# Fitting a nanobody to a NUDIX domain protein

How does a binder grip a surface where charged, polar and greasy groups lie side by side? This site on a NUDIX domain protein from Bacillota combines a strand, loops and a helix, and any polar group covered there needs a substitute for the water it loses. Every structure and outcome here is computed, not measured.

Target sequence: MKFNRTLTATVYIVNKDKVLLHNHKKYNTIFPVGGHIEADELPHEAALREAYEESGLKVNLYNDEKQLDLGRVQQLPRPINLLLENIGHEQENIDFIYFATTDTLNLRPGRGESSEFYWLTKEEIISNEDIKPHIREMALRALEYLS

Starting nanobody: QVQLVESGGGLVQAGDSLRLSCAASGRFFSLSTMGWFRQALGKEREFVAVISGSIGNTYYTDSVKGRFTISRDNAKNTVYLQMNSLKPEDTAVYYCARAAISTSDGSLPDDEYDYWGQGTQVTVSS

Computed backbone of the complex, before any changes:
């Protein structure tokens, strides 16, 4: 089976005890913010850009790696996870998963991207059967790490 | 794709009760914050009650506390407003609304509401 694979970056944004998910108009399903990594764009840059474009939030990426002096080599923020996501029609995303924090619940959503946003607690994520298993797992881990 | 349809309004006497219903379409009703608003003739629309998503926290404007109860049935995608001890000043068009940004604490009567029903008239005669 042949798959067309694209690179994506995804951000689970935490404020206190809540993580941000939204109903994506195109897929009519609940997602974290995220999208394609553009040409010449680093994965963490795509994560920050997509968070801002979709939600209006400027976020602080979680990065627990020791910062090393590598001379002329630049150390990048490590994603928390890397997932291969089958999205149908012989297409897969190589998804760079980031966790991040923000200091506000106030959003300025971009036009045309999302119909609704939800700040969800652990209990709400566990109890809602419409949340896909991988999104549930990553959202719960983001809350564990950052709340 | 979200549509809200109110029902249950009518003409009643002071002291009577009414129950308003709001049938919601669209996905993810159980996560959404739902509210009731009202608009009396010649006045601005005002907040009445809100119920948060799956936790179901509620908040009411002072003038209806103790008389009105908001509730939800997630299996039927429906929100209700039970209105008891109605007064002439409760006369208004009542609107169901669905917030664009939902939180579990439901404490934000100033939540941004993007989806509105057409309204149902409630008239309370003395």

Numbering runs sequentially along each chain, without an antibody scheme. Each step makes replacements in the parent sequence, the best binder so far, and is judged against it.

## The binder's loops across the site

Problem: Binder Ser32 grazes target Glu116 and Tyr118, Ser54 grazes target Glu124 and Ser127, and Arg98 forms a salt bridge with target Glu116. With Ser32Arg, Ser54Trp and Arg98Pro, does the binder become less sticky?

Solution: Yes, it is predicted to be far less sticky, with no reliable placement, so the parent sequence stays. Lost charge pairing, added bulk or proline's rigid backbone could each contribute.

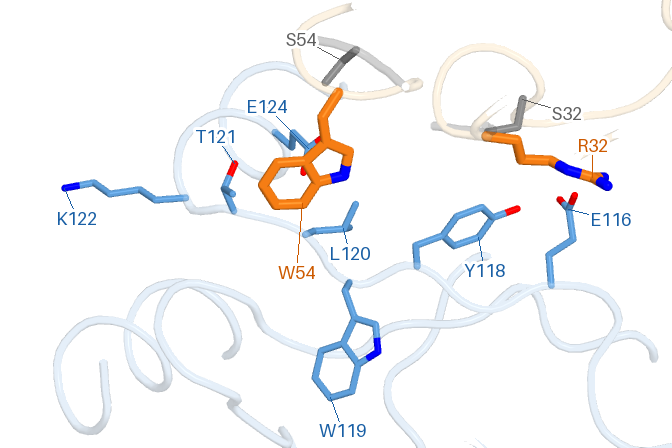
Ser54Trp and Ser32Arg overlaid on the parent pose, with old side chains gray, new ones orange, and target residues, including Glu116, Tyr118 and Glu124, blue. Only one of the repeated predictions is pictured each time, with dashes for its possible hydrogen bonds; a bond that most other predictions lack is treated as absent in the text.

Problem: Binder Arg27 hydrogen-bonds to target Asn28's backbone, Phe28 rests against target Asn23, Asn28, Thr29, Ile30 and Asp130, and Ala99 brushes target Glu116. For Arg27Leu, Phe28Asn and Ala99Val, what is the direction of any change in binding?

Solution: Steeply downward in the prediction, and the replacements are dropped. The pose is uncertain, but leucine cannot supply arginine's side-chain hydrogen bond, which may matter.

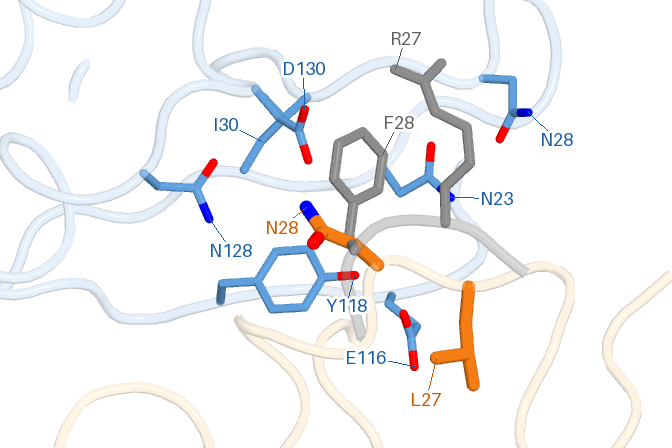
Phe28Asn and Arg27Leu overlaid on the parent pose near target Asn23, Asn28 and Ile30.

Problem: Binder Ile101 touches target Leu107, while Ser102 lies against target Tyr118 and pairs backbones with Phe117 and Trp119. In which direction do Ile101Leu and Ser102Thr push binding?

Solution: Predicted binding falls, and neither is kept. No dependable pose emerges; altered side-chain branching may disturb the strand pairing.

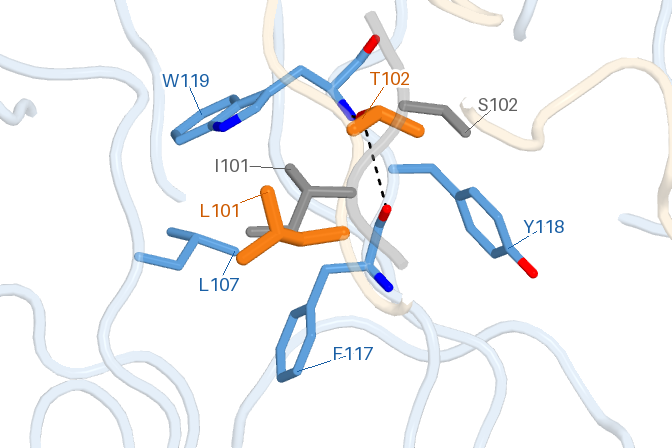
Ser102Thr and Ile101Leu beside target Leu107, Phe117, Tyr118 and Trp119.

Problem: Binder Phe28 covers the target loop around Thr29, and Ile55 meets Glu124 on the target helix. How does Phe28Asp with Ile55Val compare with the parent sequence?

Solution: It is predicted to underperform badly, lacks a settled pose and is discarded. Aspartate might be repelled by target Asp130, while valine has less reach toward the helix.

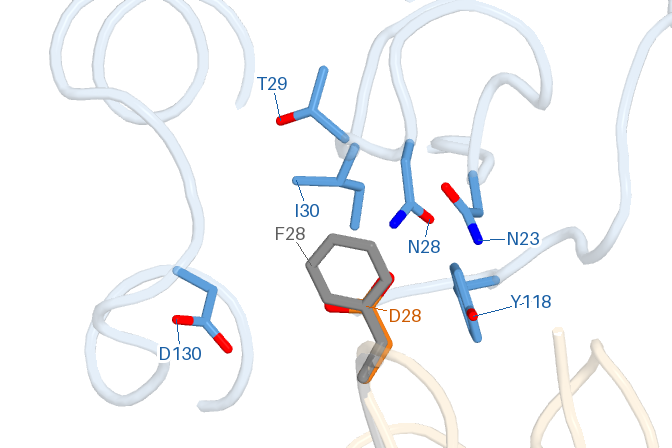
Phe28Asp overlaid on the parent pose near target Asn23, Ile30 and Asp130.

Problem: Binder Arg27 contacts target Asn28, Ala100 pairs backbones with target Phe117, and Tyr115 leans on target Glu116. Would Arg27His, Ala100Met and Tyr115Thr loosen the grip?

Solution: Yes, the modelled grip loosens greatly, and the parent sequence stands. Shorter side chains at binder positions 27 and 115 may miss their partners, though no trustworthy pose confirms this.

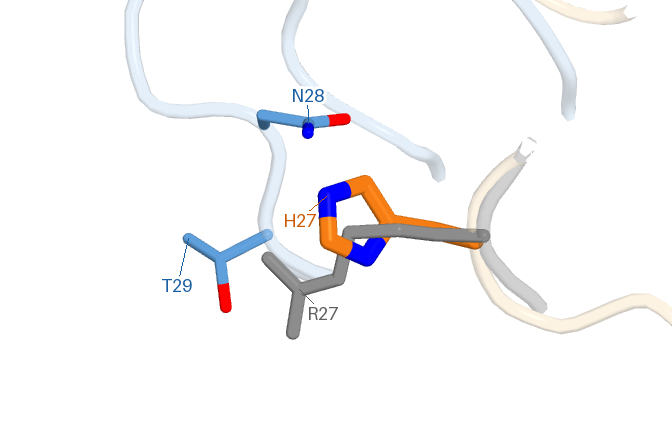
Arg27His overlaid on the parent pose near target Asn28 and Thr29.

Problem: Binder Phe28 sits against the target's Thr29 loop, and Ile55 against target Glu124. With Phe28Lys and Ile55Thr, does the binder become less sticky?

Solution: Yes, far less by prediction, and both are dropped. The binder finds no clear position, possibly because two nonpolar contacts are weakened together.

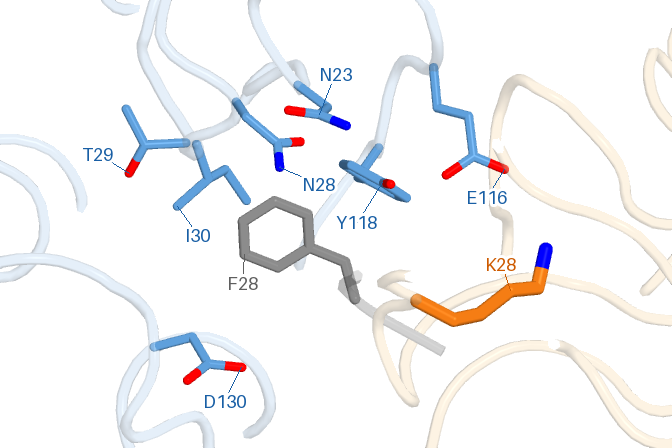
Phe28Lys overlaid on the parent pose near target Asn23, Thr29 and Asp130.

Problem: Binder Phe28 touches that same target loop, and Ile101 touches target Leu107. For Phe28Val with Ile101Tyr, which way does binding change, if at all?

Solution: Computed binding deteriorates sharply, leaving the pose unresolved and the parent sequence unchanged. Valine may fit the loop poorly, or tyrosine may crowd the strand.

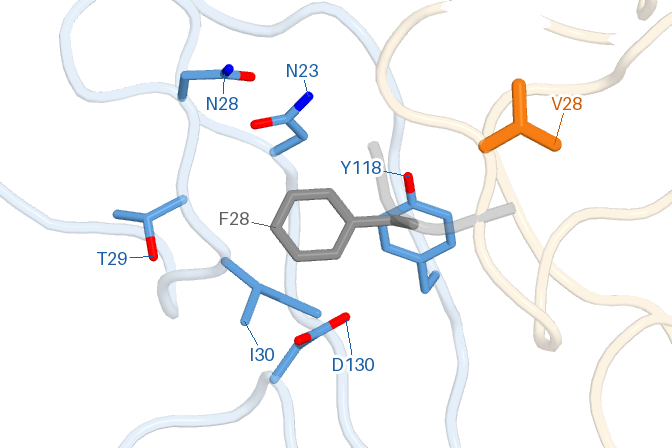
Phe28Val overlaid on the parent pose near target Asn28, Thr29 and Ile30.

## CDR3 and the target strand

Problem: Binder Ser30 hydrogen-bonds to target Asn128, and Ile101 rests on target Leu107. In which direction do Ser30Phe and Ile101Leu push binding?

Solution: Far downward in the model, without a credible pose, so neither is retained. Phenylalanine removes a bonding hydroxyl. Leucine has now appeared in two losing variants, though never alone.

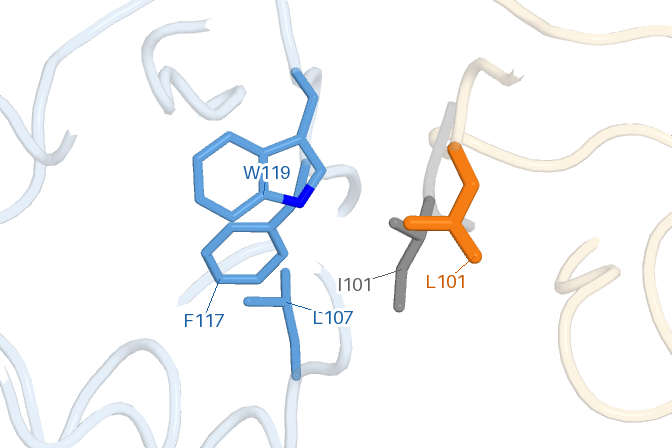
Ile101Leu overlaid on the parent pose near target Leu107, Phe117 and Trp119.

Problem: Binder Ser32 skims target Glu116 and Tyr118, and Ile101 contacts target Leu107. How does Ser32Ala with Ile101Val compare with the parent sequence?

Solution: It is predicted to outperform it and becomes the new parent sequence. Binder Val101 touches target Phe117 as well as Leu107, while Ala32 only grazes target Tyr118. Compact valine may seat better against the strand, although either replacement could be responsible.

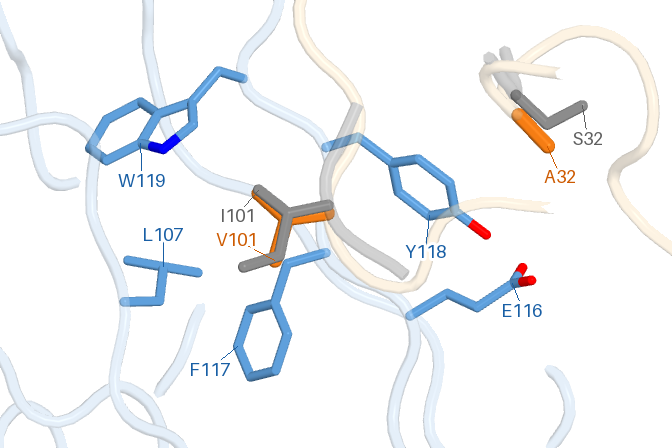
Ile101Val and Ser32Ala beside target Leu107, Phe117 and Tyr118.

Problem: Binder Ala100 pairs backbones with target Phe117, and binder Pro109 has no lasting target contact. Would Ala100Arg and Pro109Ser loosen the grip?

Solution: No, the predicted grip tightens, and both carry forward. Binder Arg100 keeps the pairing and reaches the target's own Pro109, while Arg27 gains a hydrogen bond to target Asn28. Arginine's reach may help, as might an indirect effect of binder Ser109, which has no steady partner.

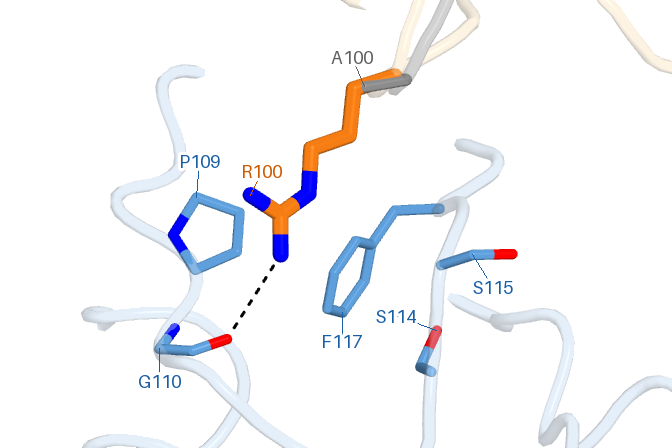
Ala100Arg beside target Pro109, Ser115 and Phe117.

Problem: Binder Arg98 and Tyr115 both engage target Glu116, by salt bridge and packing respectively. With Arg98Thr and Tyr115His, does the binder become less sticky?

Solution: Yes, it is expected to be far less sticky, and both are dropped. Neither new residue holds the target, and binder Arg27 loses its new bond. Binder Leu31 trades target Ile30 for Leu120, and Ser54 gains a backbone hydrogen bond to target Glu124. These gains apparently cannot offset releasing Glu116.

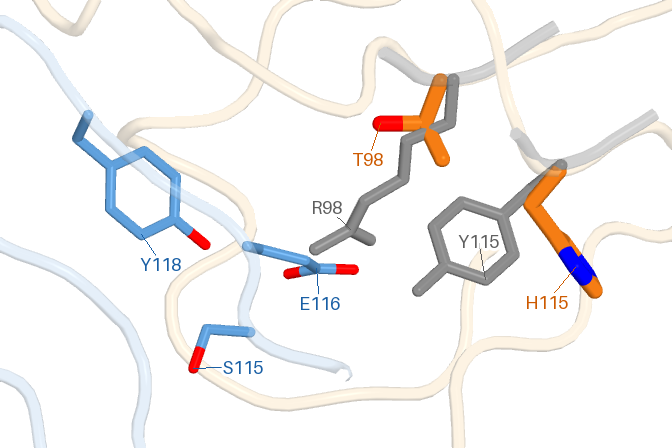
Tyr115His and Arg98Thr beside target Ser115, Glu116 and Tyr118.

Problem: Binder Ala99 brushes target Glu116, and Arg100 contacts target Pro109 and Phe117. For Ala99Arg with Arg100Leu, what is the direction of any change?

Solution: Strongly downward in predicted binding, so the parent sequence stays. Binder Leu100 keeps the backbone pairing but exchanges target Pro109 for Glu116, which Arg99 scarcely reaches. Net charge is unchanged, suggesting that arginine's placement matters.

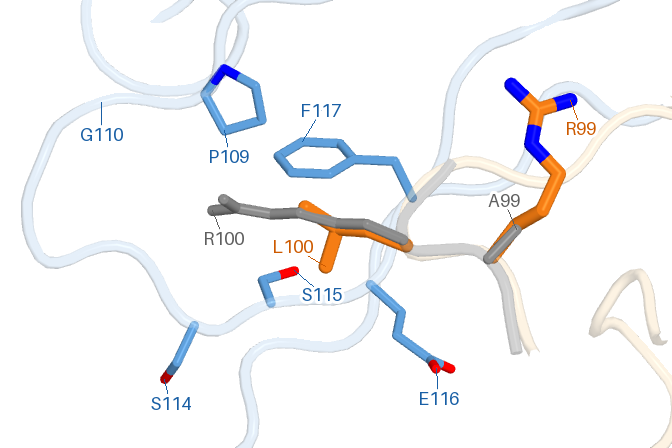
Arg100Leu and Ala99Arg beside target Pro109, Glu116 and Phe117.

## The flanking loop and helix

Problem: Binder Phe28 covers the target's Thr29 loop, Met34 has no regular target partner, and Ile55 meets target Glu124. In which direction do Phe28Ser, Met34Phe and Ile55Phe push binding?

Solution: Upward by prediction, and all three enter the parent sequence. Binder Ser28 hydrogen-bonds to target Asn23 and touches Tyr118, while Phe55 spreads across target Glu123, Glu124 and Ser127. Binder Ser54 gains a backbone hydrogen bond to target Glu124, Arg27 stops leaning on target Asn28, and Phe34 makes no steady contact. Broader helix coverage and new hydrogen bonds may together outweigh the lost ring.

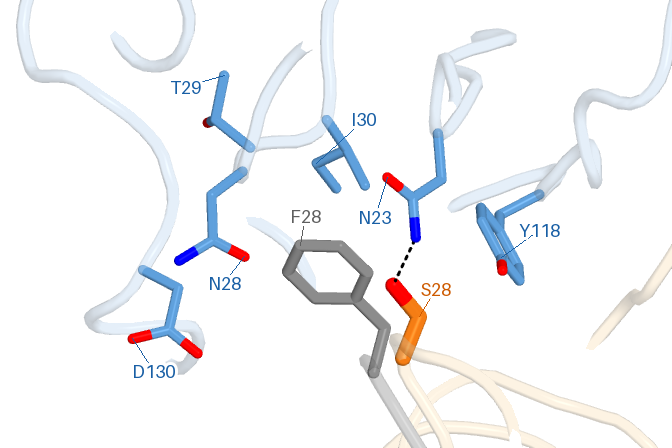
Phe28Ser beside target Asn23, Ile30 and Tyr118.

Problem: Binder Arg27 now touches target Lys25 and bonds to Tyr27's backbone, Ser54 engages target Glu124, and Asp105 forms a salt bridge with target Lys18. How does a variant with Arg27His, Ser54Thr and Asp105Gly compare?

Solution: It is predicted to underperform and is set aside. Binder His27 hydrogen-bonds to target Asn23 and Thr54 adds a bond to target Glu124, but Gly105 loses the salt bridge. The surrendered contacts may be worth more than the new ones.

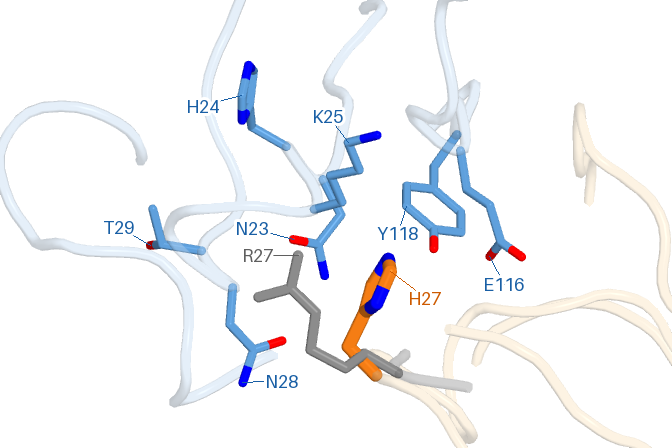
Arg27His beside target Asn23, Lys25 and Asn28.

Problem: Binder Leu31 nestles against target Ile30 and Tyr118, and Gly53 grazes target Glu124. Would Leu31Val and Gly53Ile loosen the grip?

Solution: Yes, the computed grip loosens greatly, with no convincing pose, and neither is kept. Valine may fall short of the hydrophobic patch, or isoleucine may distort CDR2.

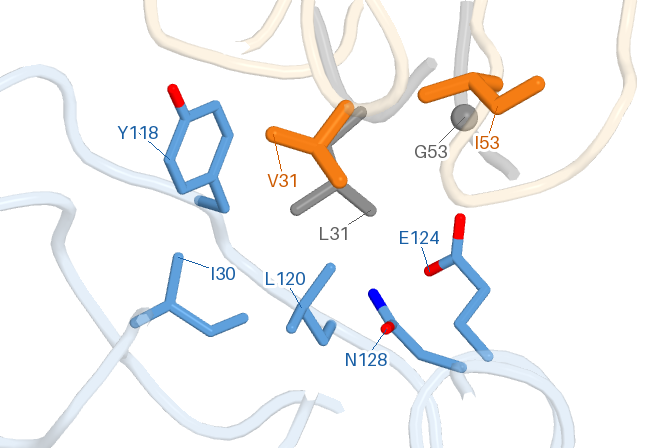
Leu31Val and Gly53Ile overlaid on the parent pose near target Ile30, Tyr118 and Glu124.

## The whole interface

The best design carries Phe28Ser, Ser32Ala, Met34Phe, Ile55Phe, Ala100Arg, Ile101Val and Pro109Ser. It is predicted to bind far better than the starting nanobody, with a confidently modelled interface.

Final sequence: QVQLVESGGGLVQAGDSLRLSCAASGRSFSLATFGWFRQALGKEREFVAVISGSFGNTYYTDSVKGRFTISRDNAKNTVYLQMNSLKPEDTAVYYCARARVSTSDGSLSDDEYDYWGQGTQVTVSS

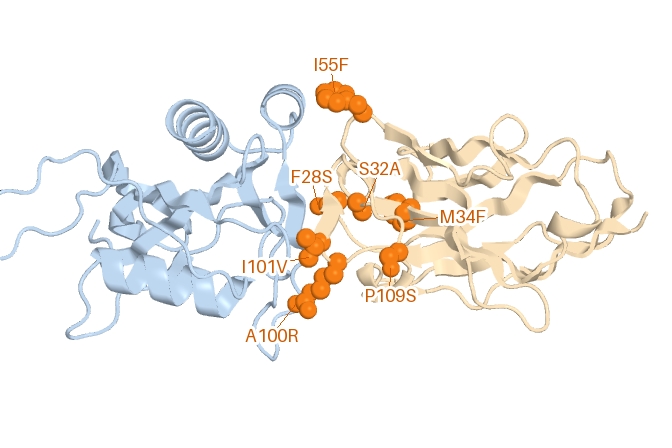
The final complex, with the target pale blue, the binder pale orange and side chains that differ from the start as orange spheres.

The predictions favor a CDR3 that pairs backbones with target Phe117 and Trp119 through binder positions 100 and 102. They favor serine at 102, compact valine at 101, and a long arginine at 100 that reaches target Pro109 and the backbones of Glu113 and Ser115. Binder Arg98 and Asp105 supply opposite charges for target Glu116 and Lys18.

On the flanks, the favored binder offers hydrogen-bonding Arg27 and Ser28 to target Tyr27 and Asn23, hydrophobic Leu31 to target Ile30 and Tyr118, and small Ser54 with aromatic Phe55 to the helix.

The predictions discourage removing the salt bridges, shifting the binder's arginine from 100 to 99, placing leucine or tyrosine at 101, and adding bulk at 30, 32, 53 or 54. Every step combines replacements, so these preferences for single positions remain inferences.